User: The starting design is a 66-residue minibinder against small ribosomal subunit protein bS6 from unclassified Acidobacteriota.

Target: MGPAKTQARPGGVDRMLQYETVFIADSTYTDEEIDELIKGYDQVITSAKGKMLKVEKWGKRRLAYAIRRNEEGVYVLMTIECPPSLVKELDRRYRMNDRILRHLVVRVENEAQLGPSPMMKPRPERDELLAEPPLVS

Starting design: GLSDEERLEKAFEAYMQGVMKGGYVLQNVDDPEKRKVAEKNYRLARKFLEEVLERYEEVQKKKAAQ

Folding the sequences together gives this model.
């Protein structure tokens, strides 16, 4: 039984995990320039054997507070699969790019472990979510 | 009242803000109780946002096909 099935994990297990990452880009960039940013991050992720699972362009939105004199920013969420070690590199690239006003990287954990939060405890029901999303205004 | 598209846009905004607020806590706050609540709230907001986005895209496709 060959140890070649251990996926070359000599010192630690670096499994592929899911992350959701949001970046807020300078609002002066065009859609094409945003696509180039996304492509650059996709290449970083792919070179680490990861995968860009989903890209959600949330659009230009007013910021809750100004960041470096910007009152608006372009929001992009990327759902990715990558080794946890890549998160540091992604964070570094966000920080080095002054076109990125703010960013988040959040690990996607097993949703089966979610319990109701105090905020969400009195839910109407689950089966009607698709017809009427919970009213949050 | 509101049209279906307007309802979806308001829901999108609300869940997006929930994702950003929860994500901020998860990234910057060390209090484990606040982080636990934020993780649950973030995940739920993301789940609902995905459902809203699917319906929002359906509405946009219908408009583009007209």

How does it sit?

Advisor: All structures and binding outcomes here are computed, not measured. On the binder's first helix, F12, M16 and V19 gather around target W58, M20 rests on target V22 and L104, and Q27 hydrogen-bonds to the backbone of target V105. On the second helix, Y42 hydrogen-bonds to target E20, while R46 forms salt bridges with target E20 and E56.

User: Taking that as the working design, what do the binder swaps A14I and R46W do?

Advisor: The pair is predicted to be neutral, so it is not kept. W46 gives up arginine's salt bridges but lies against target E20 and V22, and I14 grazes target P134. As the pose shifts, binder R43 pairs with target E20, which may compensate.

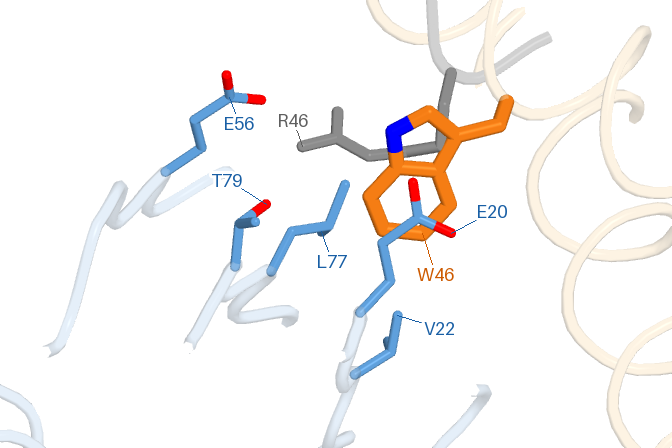
R46W near target E20, V22 and E56, with the old side chain gray, the new one orange and target residues blue. Dashes in these pictures mark polar contacts in a single prediction; the discussion ignores those that don't recur across predictions.

User: What about R46T?

Advisor: It is predicted to be strongly deleterious, and no reliable pose emerges. Threonine is short and uncharged, so it probably supplies neither arginine's salt bridges to target E20 and E56 nor tryptophan's broad packing surface.

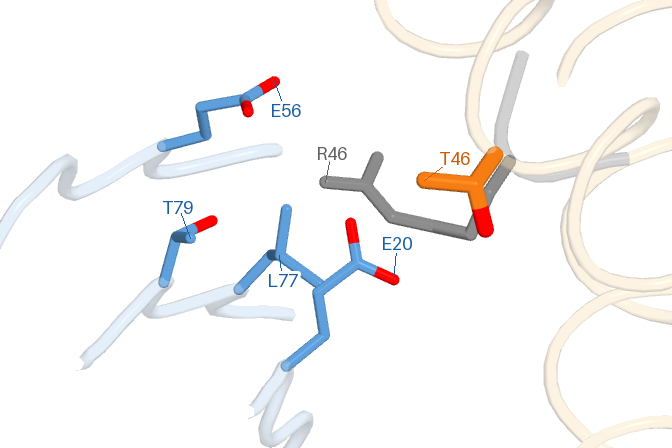
R46T with target E20, E56 and L77.

User: And Q27E, E50H and L53M together?

Advisor: They are predicted to be neutral and are set aside. E27 keeps the backbone hydrogen bond to target V105 and adds contact with L104. H50 removes a negative charge beside target E56, and residue 53 moves from that glutamate to target W58. These plausible changes bring no net gain.

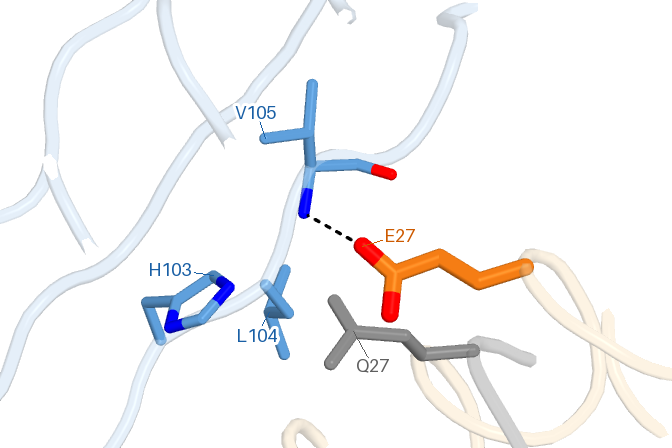
Q27E beside target H103, L104 and V105.

User: How do Y15D, Y42F and L53I fare?

Advisor: This variant is predicted to be deleterious, with an uncertain placement. Phenylalanine lacks the hydroxyl that Y42 offers target E20, a possible cause. However, L53 also touches target E56, and Y15D adds a charge, albeit where there is no stable contact.

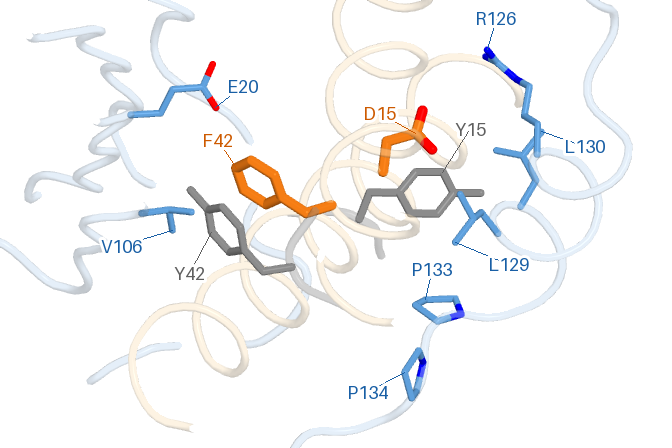
Y42F and Y15D with target E20, V106 and P133.

User: What happens with F12L, G23L and L44G?

Advisor: The combination is predicted to be neutral, leaving the working design unchanged. L23 reaches target V22, L104 and V106, where glycine makes little contact. Meanwhile, L12 retains target R61 but loses W58, and G44 loses target M120. Gains and losses may cancel.

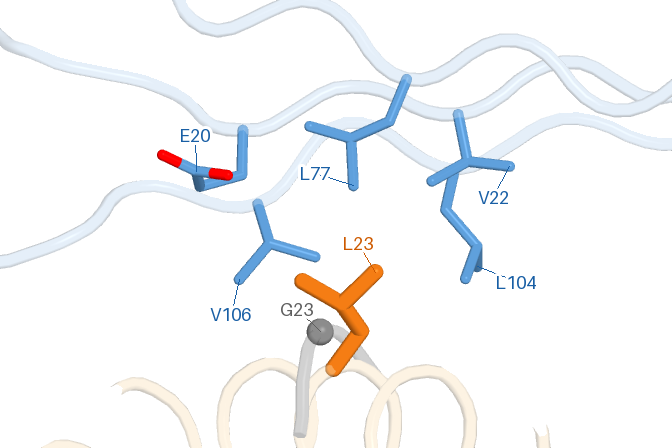
G23L among target V22, L104 and V106.

User: What about F12W with Y42W?

Advisor: Together they are predicted to be strongly deleterious, and the binder has no dependable pose. F12 normally fits against target W58 and R61, and Y42 against target E20 and V106. Larger rings could crowd either site.

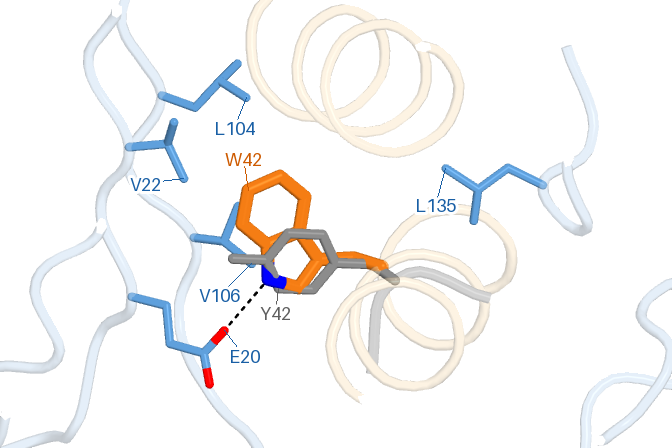
Y42W near target E20, V22 and V106.

User: And Y42V alone?

Advisor: That swap is predicted to be strongly deleterious. With no trustworthy pose to inspect, the likely explanation is that valine loses both the hydrogen bond to target E20 and the ring's packing against target V106. Valine also suits helices relatively poorly.

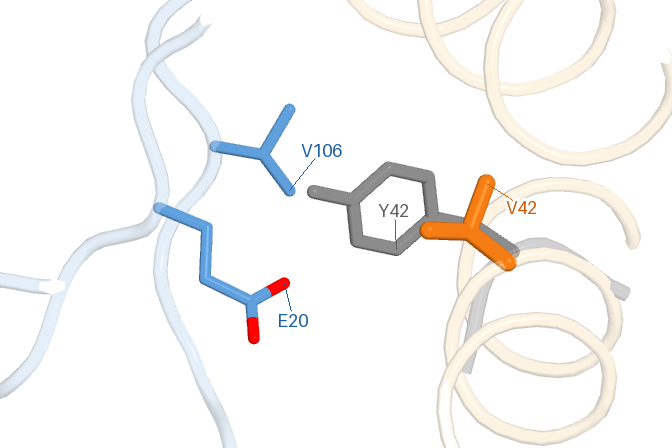
Y42V laid onto the earlier pose, with target E20 and V106.

User: What does Q27W do?

Advisor: It is predicted to be deleterious and leaves the pose unresolved. Glutamine's flexible side chain hydrogen-bonds to the backbone of target V105, and a bulky indole may struggle to fit in its place.

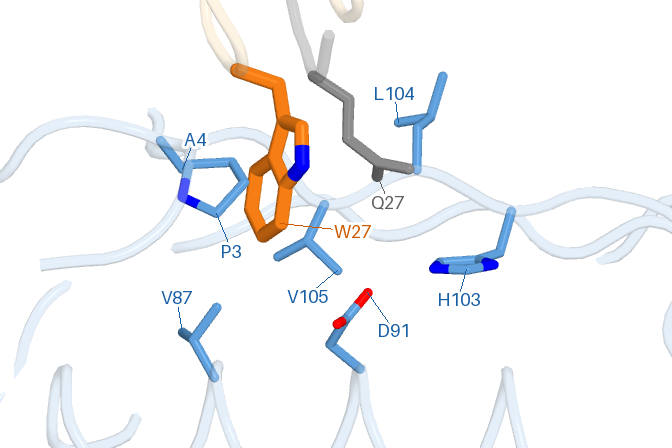
Q27W with target V87, D91 and V105.

User: How about M20L, G23S and Q27E?

Advisor: The trio is predicted to be strongly deleterious, with no settled pose. Q27E appears in an earlier neutral variant, so suspicion falls on binder positions 20 and 23, which both face target L104, or on the combination. No single swap can be blamed.

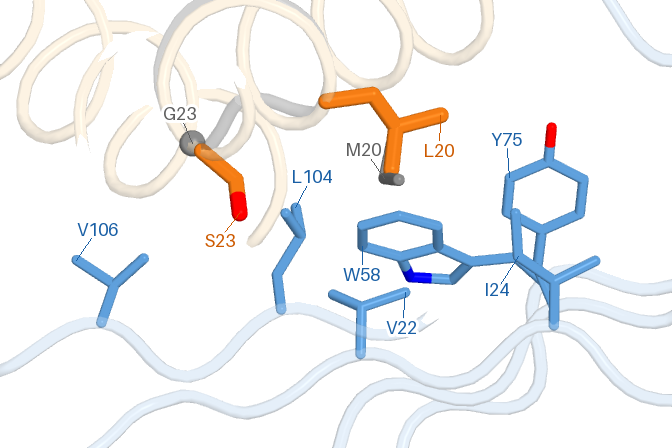
M20L and G23S laid onto the earlier pose, with target V22, L104 and V106.

User: What about G22Y?

Advisor: G22Y is predicted to be beneficial and enters the working design. Glycine has no stable target contact, while tyrosine just brushes target L135 in a shifted pose. So light a contact hardly explains the gain, though replacing a flexible glycine may steady the first helix.

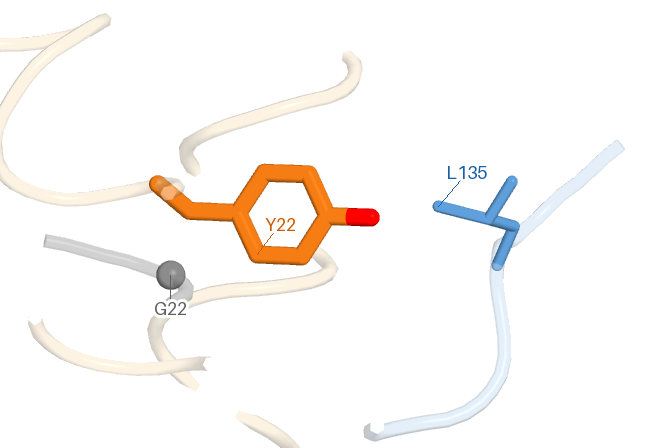
G22Y beside target L135.

User: How do R7T, Y15L and Q27N compare with that?

Advisor: They are predicted to be deleterious. L15 loses tyrosine's contact with target P133, and the shorter N27 keeps the hydrogen bond to target V105 but leaves L104. Residue 7 has no lasting target contact either way, so lost packing is the likelier cause.

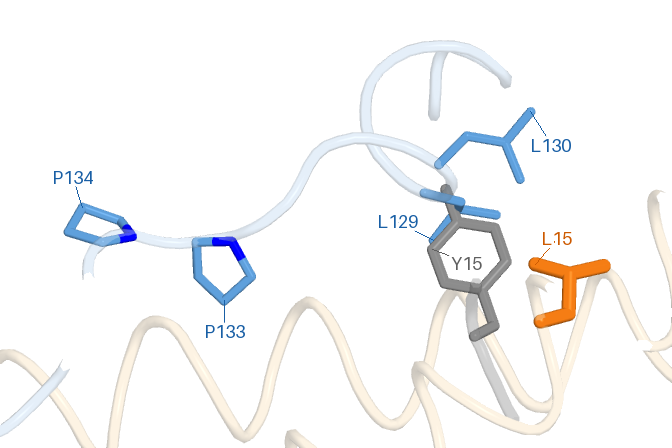
Y15L near target P133 and P134.

User: And M20I, G23L and R43H?

Advisor: This set is predicted to be strongly deleterious and cannot be placed reliably. Histidine probably forfeits R43's salt bridge to target E20, and branched isoleucine may fit target V22, Y75 and L104 less well than methionine. G23L is tolerated in an earlier combination, but its role here is unknown.

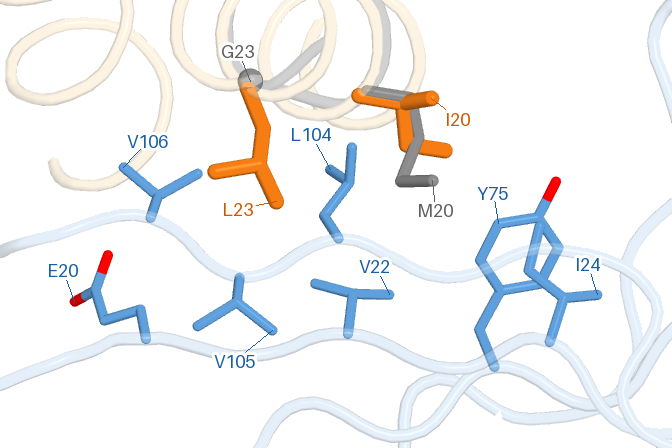
M20I and G23L laid onto the earlier pose, with target V22, Y75 and L104.

User: What comes of F12V, M20W and N41R?

Advisor: The variant is predicted to be deleterious. W20 spreads onto target I24, R102 and H103, and R41 meets target L129. However, V12 loses target W58 and only skims target R61, whose salt bridge passes from binder E9 to E57. Losing the ring at position 12 may outweigh the added contacts.

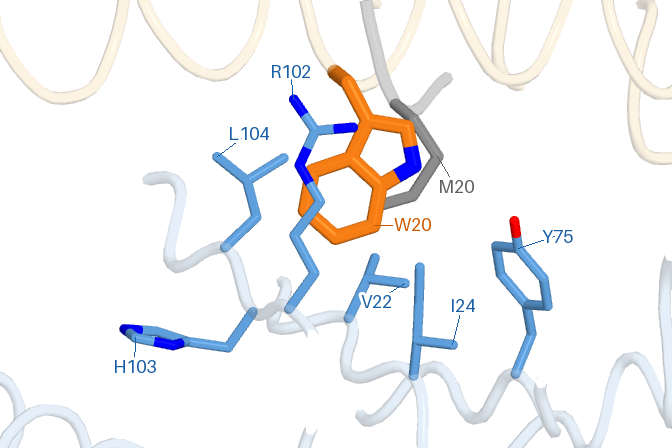
M20W among target I24, Y75, R102 and L104.

User: What does E51K do alone?

Advisor: This charge reversal is predicted to be neutral and is not adopted. Residue 51, on the second helix, trades a glancing contact with target R123 for packing against target L129, without forming a salt bridge.

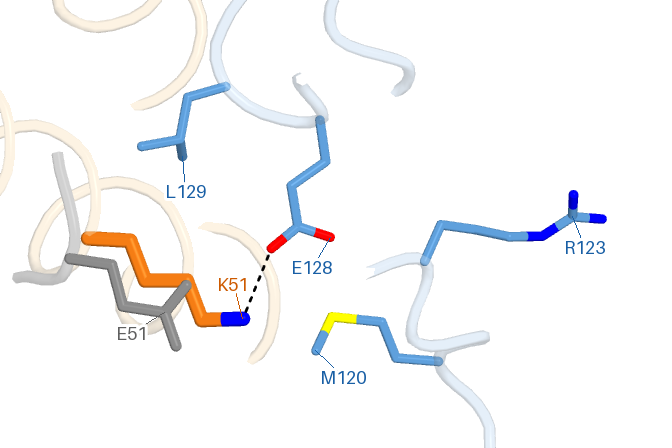
E51K with target R123 and L129.

User: And K40W?

Advisor: It is predicted to be neutral too, so K40 stays. Lysine scarcely reaches target S117, whereas tryptophan covers target L114, P116, S117 and P118. Perhaps this loop is too mobile to reward the extra contact.

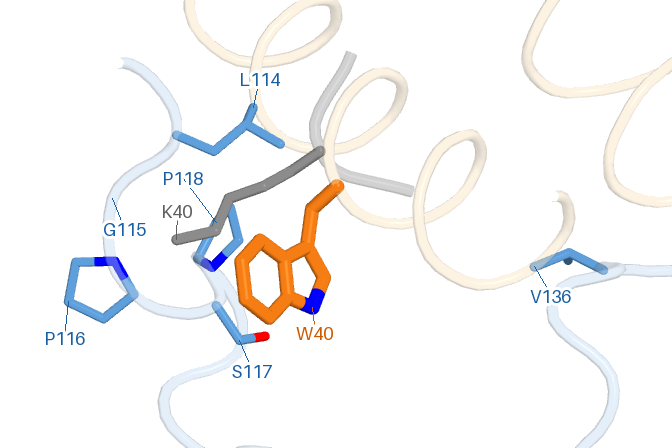
K40W alongside target L114, P116, S117 and P118.

User: How about G23F with L44W?

Advisor: The pair is predicted to be strongly deleterious, with no credible pose. G23 lies close to target L104 and V106, and L44 rests on target M120. Either aromatic replacement might be too large.

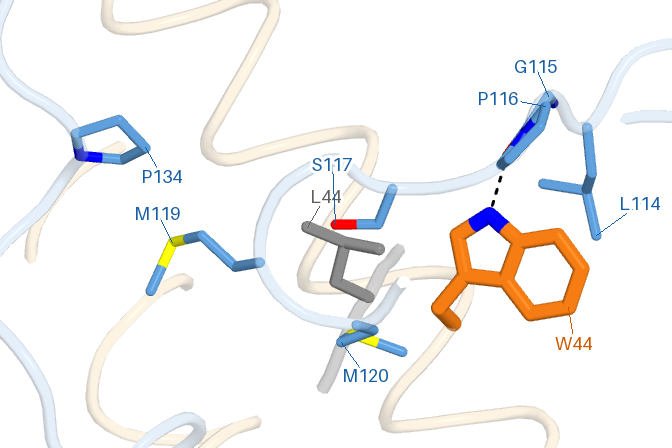
L44W near target P116, M119 and M120.

User: What about Q27F, E39Y and E51K?

Advisor: They are predicted to be beneficial, and all three join the working design. F27 exchanges a hydrogen bond for packing against target V87, D91 and V105. Y39 lies on target E109 and L114, which glutamate only grazes, and hydrogen-bonds to the E109 backbone. The pose shifts, taking binder R46 away from target E56 and L77. K51 just brushes target E132 and is neutral alone, suggesting that one or both aromatic swaps drive the gain.

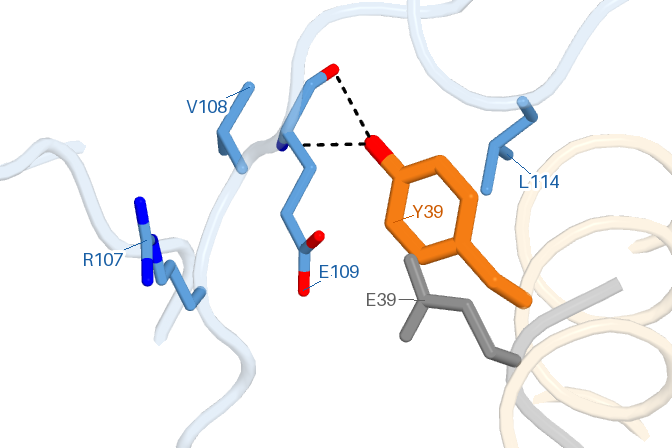
E39Y with target V108, E109 and L114.

User: And A14Y with M20L?

Advisor: This pair is predicted to be beneficial and is carried forward. Y14 meets target P134, where alanine has no stable contact, and aromatic rings often pack well against proline. As the binder shifts, residue 20 leaves target R102, H103 and L104 for the hydrophobic I24. Neither swap is isolated, and M20L also appears in a strongly deleterious variant, so context probably matters.

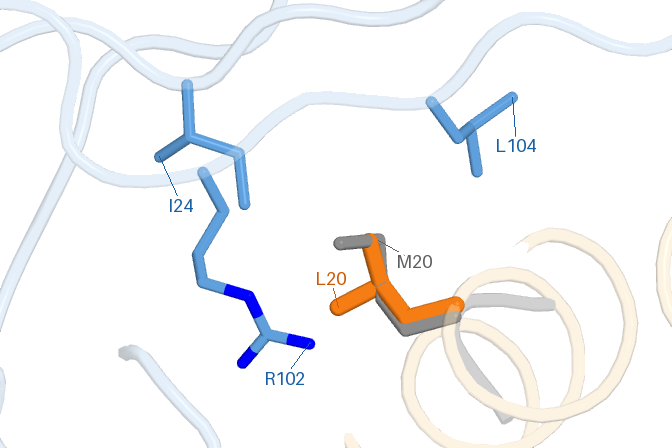
M20L with target I24, R102 and L104, the old binder laid onto the new pose.

User: Which design comes out best overall?

Advisor: The one carrying A14Y, M20L, G22Y, Q27F, E39Y and E51K is predicted to be far better than the start, and its interface is modelled with confidence.

Final design: GLSDEERLEKAFEYYMQGVLKYGYVLFNVDDPEKRKVAYKNYRLARKFLEKVLERYEEVQKKKAAQ

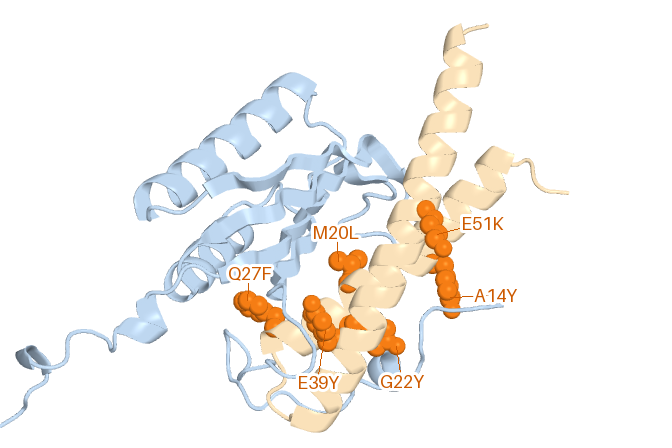
The final complex, with the target pale blue, the binder pale orange and side chains that differ from the start as orange spheres.

User: What does this target want from a binder?

Advisor: The predictions favor polar anchors at target E20: tyrosine at binder position 42 for a hydrogen bond, and a long side chain at 46, where arginine makes a salt bridge. They also favor hydrophobic cover for target W58, supplied by binder F12, M16, L49 and L53.

Around that core, they favor tyrosine at binder position 22 and, in combinations, F27 against target V87 and V105, Y39 against target E109 and L114, Y14 on target P134, and L20 on target I24.

They disfavor threonine at binder position 46, valine at 42 and tryptophan at 27, and every variant replacing Y42 fares worse. Changing positions 20 and 23 together also looks risky. Bulk alone is no guide, since K40W adds contact without any predicted benefit.